Scientist: A phenylalanine on a loop stands out among the many polar residues at this site on a DUF4871 domain-containing protein from unclassified Bacillaceae.

The target is: MNIKWTSISLLFILAVSLLYGCSGEESWKPSETFTHDHLTLYGVEGTFGMVKVNGEADEPAFPVGQGRQYDLFFLGDSKEFGGATYTMMATHQGTEEAVQLYEGEIANNRSGAKLFLDEAGLWKISVTVDERPFASFIVEVDEK

The starting antibody Fv is: VH: QVQLVQSGAEVKKPGSSVKVSCKASGYIFNSDDLHWVRQAPGQGLEWIGYIDTGEGGTEYNQKFKDKATITADESTNTAYMELSSLRSEDTAVYYCARWDSGDDYWGQGTLVTVSS VL: DIQMTQSPSTLSASVGDRVTITCSASSSLNFAHWYQQKPGKAPKLLIYTTTYQASGVPARFSGSGSGTEFTLTISSLQPDDFATYYCHQNHNDPSTFGQGTKVEVK

Predicted complex (target, then binder):
């Protein structure tokens, strides 16, 4: 049970809920894509990128309800992430609970990840490397 | 060390079926797909499909949708591909394969010979 | 389906030659991959995502290209490099391979 309301968790959730609830009009929008080595990547330019590498022709980059394989790019001034682990978490707009999409190891500043997103709409993807925040960006998950 | 070991060669009559196994060993994490690829004698490589060995979901090349059935048994770390209604043009070496970014692992191949 | 067409189909070369194999895709791709296969053996990944060498692949193997045209280059052919080479796309299902290029002794 990854979400239990403890004293500490409740305090953090209350703080986040108050800020979020006060907005009423949170304006998530898909993060801009960028070009790296002639590829169009989703992520944070200079930090992290991902691209879908299987699926049907002309389907969305993030289709709902079907697992898809993504190539991951760990970018930045450090040229070696070898041996580091990463975790990808995602939060659907309008929910507070993050779900784990994938966990893996980095080799040659790359990895592959099979991701499943079960609801259409905007999702915030958060990537941690060696348990430290690395990248956060918003994607739109669409019906095929 | 990750290894994929396939079942031995098979000789089959037209119209019969065959089930090829692919046993994985070593440390395997991440829910990566296990793929099947065939190679007819003297010819190139054809992708058949894959299975998500954790969740059991499959995807097939439409060419093989009515020919191949891919399954897995997580308790034995073994994937299977069953080929039905065999014809002589199904004669090929069949490989299982696992791909990770920058690394690949292939079984040794299973020759299936279909002769009348 | 995306067709991958390799050129040449067969190439005669000597140790030390620079070898270039091309792959043309029927539709634009974000990237392509290259495999080496020796008789009686499974394929082995050489180049992934157009330019990156797979683990343990010698530096003489390099890849380039974009869109519909991709190239594998062996800068100085070694005896171990006489084999068949395949390009590969997994951008769209079904995943497809080129028909192969056999590099043989001149």
């Amino acid at each position: 049970m990854n979400i239990k309301w403890t004293s500490i968790s409740l305090l953090f959730i209350l703080a986040v809920s108050l800020l979020y609830g006060c907005s009423g009009e949170e304006s998530w929008k898909p993060s801009e894509t960028f070009t790296h080595d002639h590829l169009t990547l989703y992520g944070v330019e200079g930090t992290f990128g991902m691209v879908k590498v299987n699926g049907e022709a002309d389907e969305p980059a993030f289709p709902v309800g079907q697992g898809r394989q993504y190539d991951l790019f760990f970018l930045g001034d450090s040229k070696e992430f070898g041996g580091a682990t990463y975790t990808m978490m995602a939060t659907h707009q309008g929910t507070e609970e993050a779900v784990q999409l994938y966990e893996g190891e980095i080799a040659n500043n790359r990895s592959g990840a099979k991701l499943f997103l079960d609801e259409a709409g905007l999702w915030k993807i958060s990537v941690t490397v060696d348990e430290r925040p690395f990248a956060s960006f918003i994607v739109e998950v669409d019906e095929k | 060390q990750v290894q994929l070991v396939q079942s031995g060669a098979e000789v089959k009559k037209p119209g019969s079926s065959v089930k090829v196994s692919c046993k994985a060993s070593g440390y395997i994490f991440n829910s990566d797909d296990l793929h099947w690829v065939r190679q007819a004698p003297g010819q190139g490589l054809e992708w058949i499909g894959y299975i998500d060995t954790g969740e059991g979901g499959t995807e097939y090349n439409q060419k093989f949708k009515d020919k191949a059935t891919i399954t897995a048994d997580e308790s034995t770390n073994t994937a299977y591909m069953e080929l039905s209604s065999l014809r002589s043009e199904d004669t090929a070496v069949y490989y299982c394969a696992r791909w990770d970014s920058g690394d690949d692992y292939w079984g040794q191949g299973t020759l299936v010979t279909v002769s009348s | 389906d995306i067709q991958m067409t390799q050129s040449p189909s067969t190439l005669s070369a000597s140790v030390g030659d620079r070898v270039t194999i091309t792959c043309s895709a029927s539709s634009s791709l974000n990237f392509a991959h290259w495999y080496q296969q020796k008789p009686g053996k499974a394929p082995k990944l050489l180049i992934y995502t157009t330019t990156y060498q797979a683990s343990g692949v010698p530096a003489r193997f390099s890849g380039s290209g974009s869109g519909t045209e991709f190239t594998l280059t062996i800068s100085s052919l070694q005896p171990d490099d006489f084999a068949t080479y395949y390009c590969h796309q997994n951008h769209n299902d079904p995943s497809t391979f080129g028909q192969g290029t056999k590099v043989e002794v001149k």

Colleague: All structures and binding effects here are computed, not measured. Numbering runs sequentially along each chain, and residues without a heavy-chain or light-chain label are the target's.

Scientist: What does light-chain Asn90→Ile do in CDR-L3?

Colleague: Predicted binding stays about the same. Neither version can be placed reliably on the target, so there are no contacts to compare. The starting design remains the baseline.

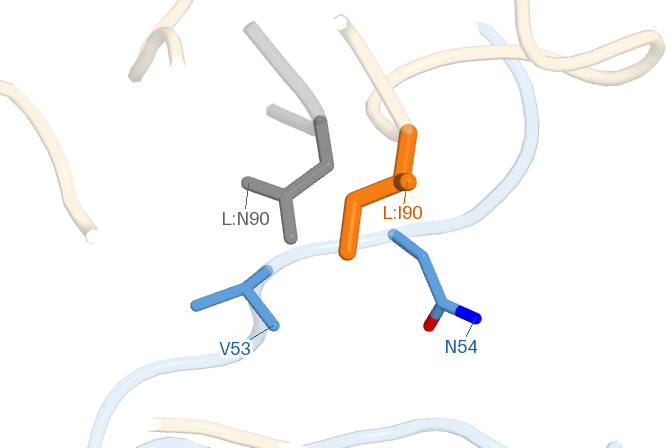
Light-chain Asn90→Ile is shown with the old side chain gray, the new one orange, and target Val53 and Asn54 blue. The close-ups each come from a single predicted structure, whose polar contacts are dashed; only those that persist from model to model count as bonds in the text.

Scientist: And heavy-chain Asp100→Glu, in CDR-H3?

Colleague: Again there is no clear predicted change, and the baseline stands. The side chain lengthens but keeps its charge, and the binding mode remains uncertain.

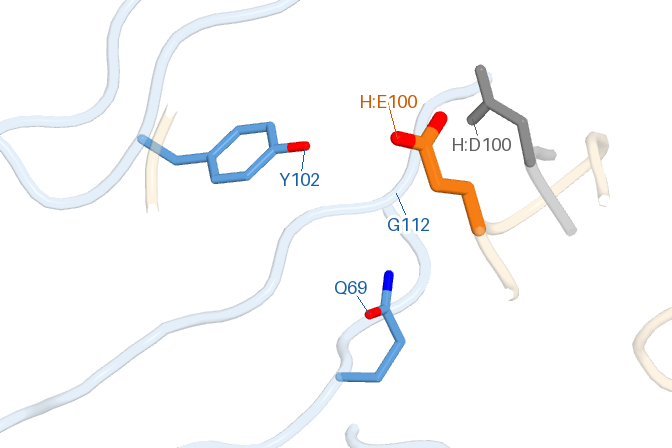
Heavy-chain Asp100→Glu is shown with target Gln69, Tyr102 and Gly112.

Scientist: What about heavy-chain Glu55→Leu, in CDR-H2?

Colleague: That is predicted to stabilize the complex and becomes the baseline. The antibody now has a credible placement, with the leucine against Phe116. A hydrophobic side chain probably suits that ring better than a carboxylate, which is costly to remove from water.

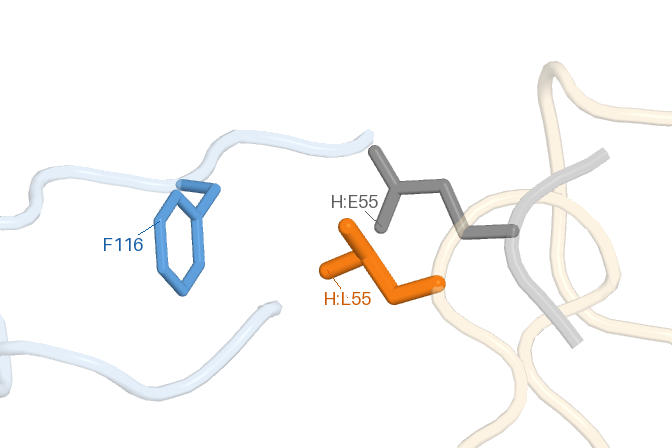
Heavy-chain Glu55→Leu is shown with target Phe116.

Scientist: How does light-chain Phe31→Met fare in CDR-L1?

Colleague: It is a predicted gain and carries forward. The phenylalanine rests on Leu39 and Val53; methionine also reaches Val51, and light-chain His91 gains a backbone-to-backbone hydrogen bond with Val53. A flexible side chain may fit this hydrophobic patch better than a rigid ring.

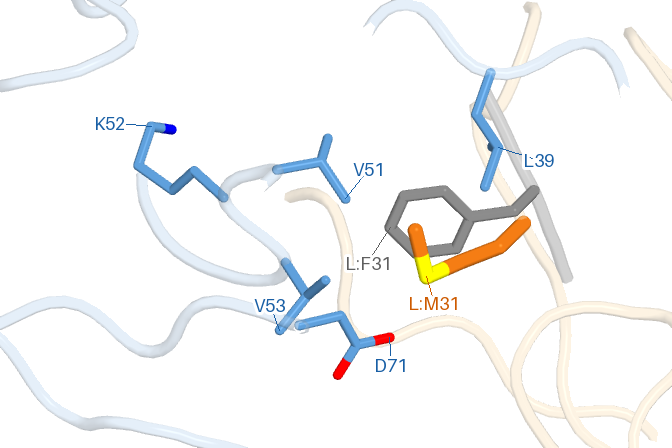
Light-chain Phe31→Met is shown with target Leu39, Val51 and Val53.

Scientist: What happens with light-chain Asn92→Tyr, in CDR-L3?

Colleague: It is predicted to bind worse and is dropped. Tyrosine keeps the Ala57 contact and adds Glu56, while light-chain Ser55 gains a hydrogen bond to Asn108. These contacts don't explain the loss.

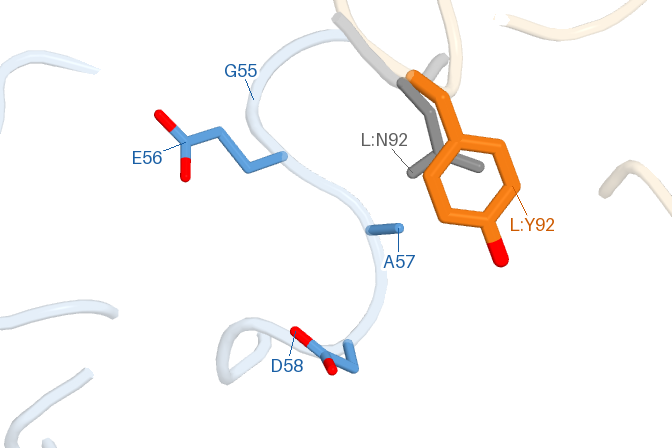
Light-chain Asn92→Tyr is shown with target Glu56 and Ala57.

Scientist: And light-chain Tyr48→Asn/Asp93→Ser, in the framework and CDR-L3?

Colleague: The prediction is essentially level, so neither is kept. The tyrosine lies against Arg110, whereas asparagine only grazes it and Asp71. Serine loses the aspartate's packing against Gly55 but preserves their backbone hydrogen bond, which needs no particular side chain.

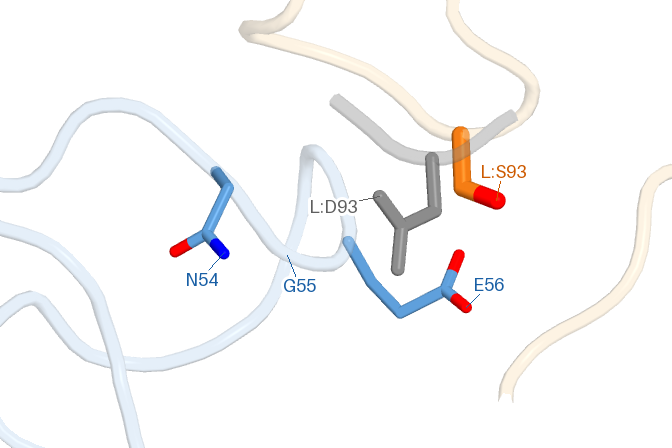
Light-chain Asp93→Ser is shown with target Asn54, Gly55 and Glu56.

Scientist: What comes of light-chain Asn30→Tyr, in CDR-L1?

Colleague: A large predicted loss, so the asparagine stays. It only brushes Leu39 and Val51, yet with tyrosine the antibody no longer has a reliable placement. The ring may be too bulky, though no dependable contacts show that.

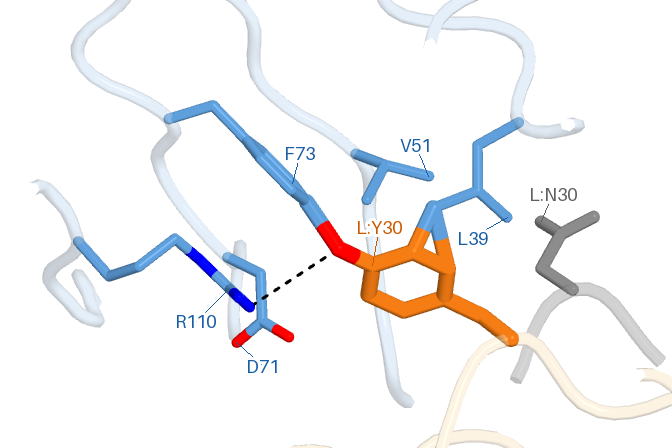
Light-chain Asn30→Tyr is shown with target Leu39, Val51 and Phe73.

Scientist: What about heavy-chain Asp100→Asn?

Colleague: This design is predicted to bind more tightly and becomes the baseline. Aspartate hardly reaches Gly112; asparagine sits against it and hydrogen-bonds to its backbone and to Tyr102, although light-chain Asn90 loses its backbone bond with Asn54. A neutral amide can donate hydrogen bonds, unlike the carboxylates of aspartate and glutamate, which plausibly explains the gain.

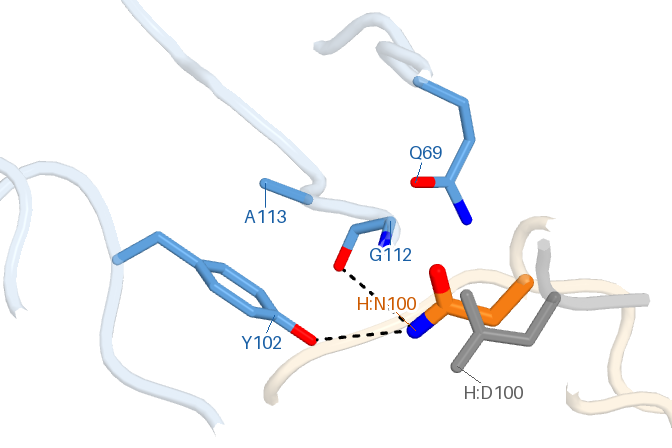
Heavy-chain Asp100→Asn is shown with target Gln69, Tyr102 and Gly112.

Scientist: And light-chain Tyr52→Val, in CDR-L2?

Colleague: It is predicted to destabilize the complex and is set aside. Tyrosine hydrogen-bonds to Asp37 and leans on Phe73 and Arg110, while valine merely skims Asn108 and Arg110. The position seems to need the ring's reach, its hydroxyl, or both.

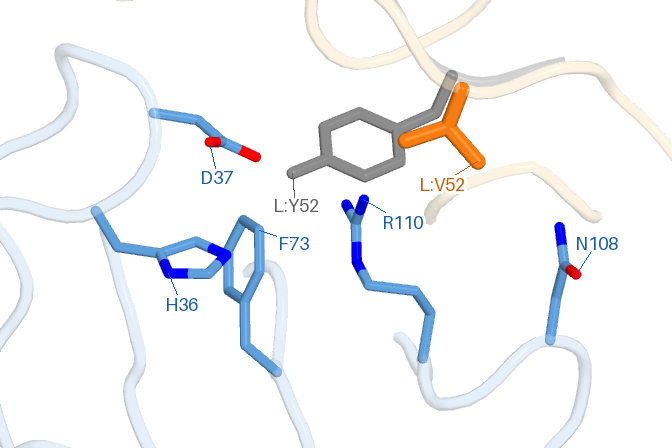
Light-chain Tyr52→Val is shown with target Asp37, Phe73 and Arg110.

Scientist: How does the round with heavy-chain Asp52→Tyr/light-chain Thr49→Val go?

Colleague: The pair is predicted to bind far more weakly, so the baseline holds. In CDR-H2, tyrosine replaces a salt bridge to Lys114 with simple packing. In CDR-L2, valine contacts Leu39 and Asp71 but lacks threonine's hydrogen bonds to Asp71 and Arg110. Added packing elsewhere apparently fails to compensate, and either edit could be responsible.

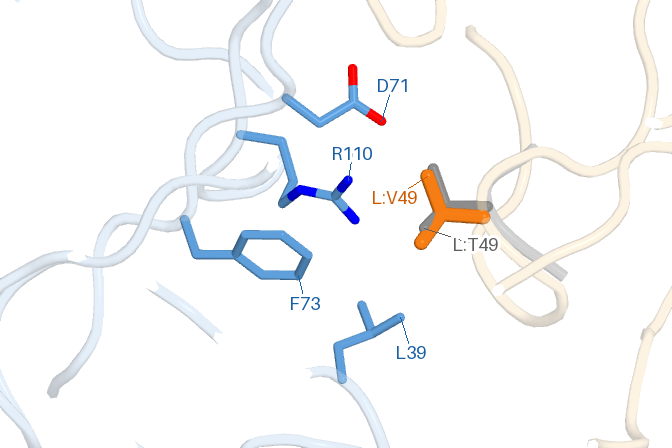
Light-chain Thr49→Val is shown with target Leu39, Asp71 and Arg110.

Scientist: What about light-chain His91→Lys/Ser95→Asn, both in CDR-L3?

Colleague: Together they give a predicted gain, and both are kept. Lysine, like histidine, only grazes the loop around Asn54, while asparagine hydrogen-bonds to Asn54 where serine has no lasting contact. Heavy-chain Tyr50 also settles against Asn54, although heavy-chain Ser101 and light-chain Thr49 lose their bonds to Asp71. The new amide may be what helps, but the edits aren't separated.

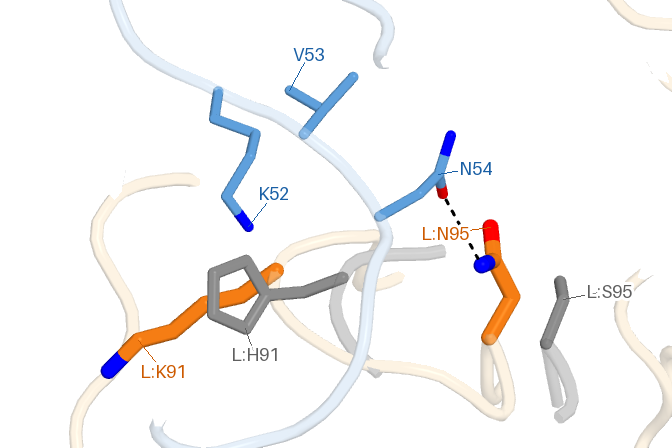
Light-chain His91→Lys/Ser95→Asn is shown with target Lys52, Val53 and Asn54.

Scientist: And light-chain Asn92→Phe/Asn95→His, in the same loop?

Colleague: That is predicted to bind much worse, and both are discarded. Phenylalanine simply keeps the Ala57 contact, histidine gives up the hydrogen bond to Asn54, and heavy-chain Tyr50 stops packing there. Disturbing Asn54 may matter, but so may the phenylalanine, since tyrosine in its place is also unfavorable.

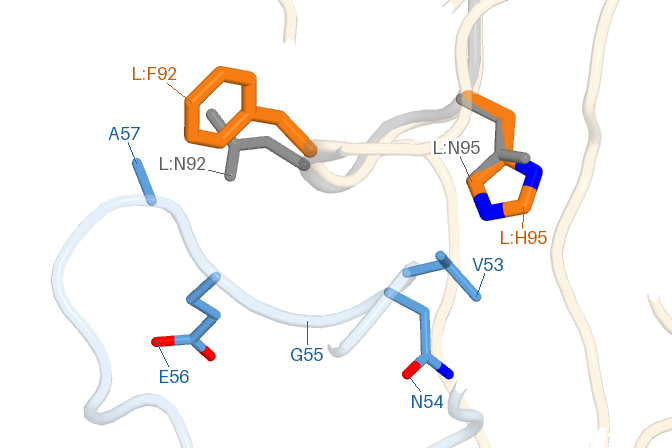
Light-chain Asn92→Phe/Asn95→His is shown with target Asn54 and Ala57.

Scientist: What does heavy-chain Thr53→Pro do in CDR-H2?

Colleague: It brings a predicted loss, so threonine remains. Neither residue contacts the target consistently. However, heavy-chain Tyr50 switches from packing to hydrogen bonding at Asn54, and light-chain Asn90 and light-chain Asn95 lose their bonds there. Proline may act indirectly by constraining the backbone.

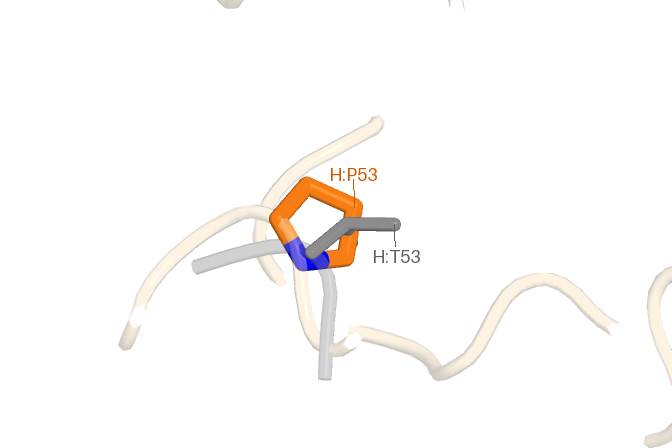
Heavy-chain Thr53→Pro is shown, with no target residue near enough to draw.

Scientist: How about heavy-chain Asp33→Tyr, in CDR-H1?

Colleague: Predicted binding hardly moves, and the baseline is unchanged. Tyrosine gives up the salt bridge to Lys114 but lies against Arg68, Gln69 and Lys114 and hydrogen-bonds to the Gly67 and Arg68 backbone. The same light-chain bonds to Asn54 disappear, so gains and losses may cancel.

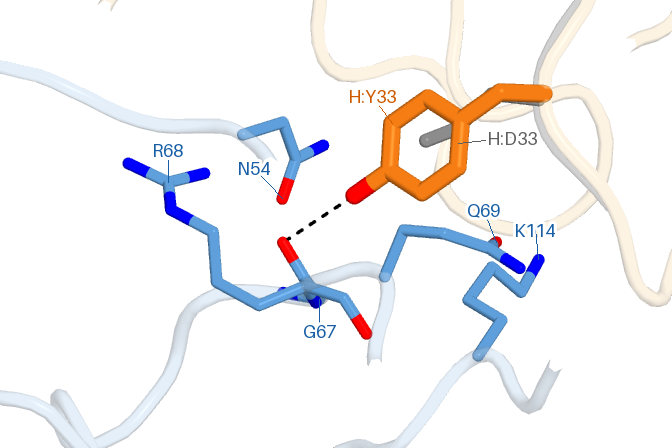
Heavy-chain Asp33→Tyr is shown with target Gly67, Arg68, Gln69 and Lys114.

Scientist: And heavy-chain Ser31→Lys/light-chain Asp93→Leu?

Colleague: The pair is predicted to bind better and joins the baseline. In CDR-H1, serine scarcely meets Tyr102 and Lys114, whereas lysine lies against Tyr102 and hydrogen-bonds to the Glu103 backbone. Leucine keeps the backbone-to-backbone bond with Gly55, loses another bond to it, and adds packing against Asn54. Heavy-chain Tyr50 and light-chain Asn30 gain bonds to the backbone of Asn54 and His38, respectively. Either edit could be contributing.

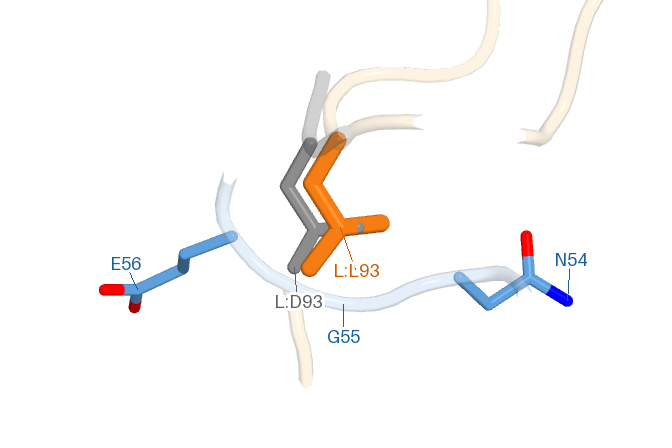
Light-chain Asp93→Leu is shown with target Asn54, Gly55 and Glu56.

Scientist: Which design comes out best overall?

Colleague: This baseline, which is predicted to bind far better than the start and has a confidently modelled interface. It carries heavy-chain Ser31→Lys/Glu55→Leu/Asp100→Asn and light-chain Phe31→Met/His91→Lys/Asp93→Leu/Ser95→Asn.

Its sequence is: VH: QVQLVQSGAEVKKPGSSVKVSCKASGYIFNKDDLHWVRQAPGQGLEWIGYIDTGLGGTEYNQKFKDKATITADESTNTAYMELSSLRSEDTAVYYCARWNSGDDYWGQGTLVTVSS VL: DIQMTQSPSTLSASVGDRVTITCSASSSLNMAHWYQQKPGKAPKLLIYTTTYQASGVPARFSGSGSGTEFTLTISSLQPDDFATYYCHQNKNLPNTFGQGTKVEVK

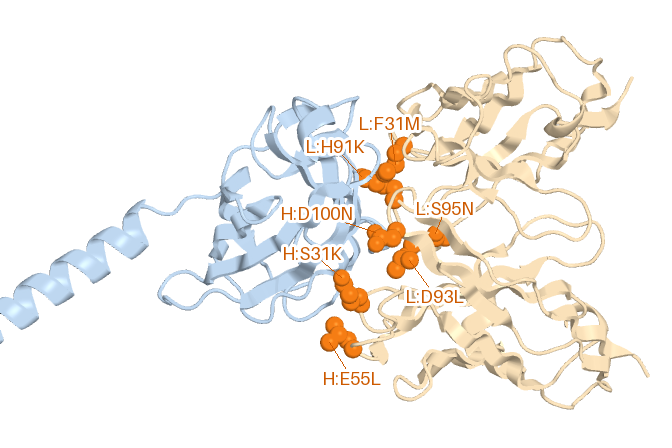
The final complex is shown with the target pale blue, the binder pale orange, and side chains that differ from the start as orange spheres.

Scientist: So what does this target want from a binder?

Colleague: The predictions most clearly favor leucine at heavy-chain 55 against Phe116, a flexible hydrophobic side chain at light-chain 31 against Leu39 and Val53, and a neutral amide at heavy-chain 100 beside Gly112. They also favor keeping light-chain Tyr52 against Phe73 and Arg110.

Paired edits give less direct support to heavy-chain Lys31 on Tyr102, and to light-chain Leu93 and light-chain Asn95 around Asn54. The same goes for an acid at heavy-chain 52 facing Lys114, and a hydroxyl at light-chain 49 facing Arg110.

The predictions disfavor tyrosine at light-chain 30, aromatic rings at light-chain 92 and proline at heavy-chain 53. Extra contact alone doesn't ensure a predicted gain; the side chain apparently has to suit its patch in both shape and chemistry.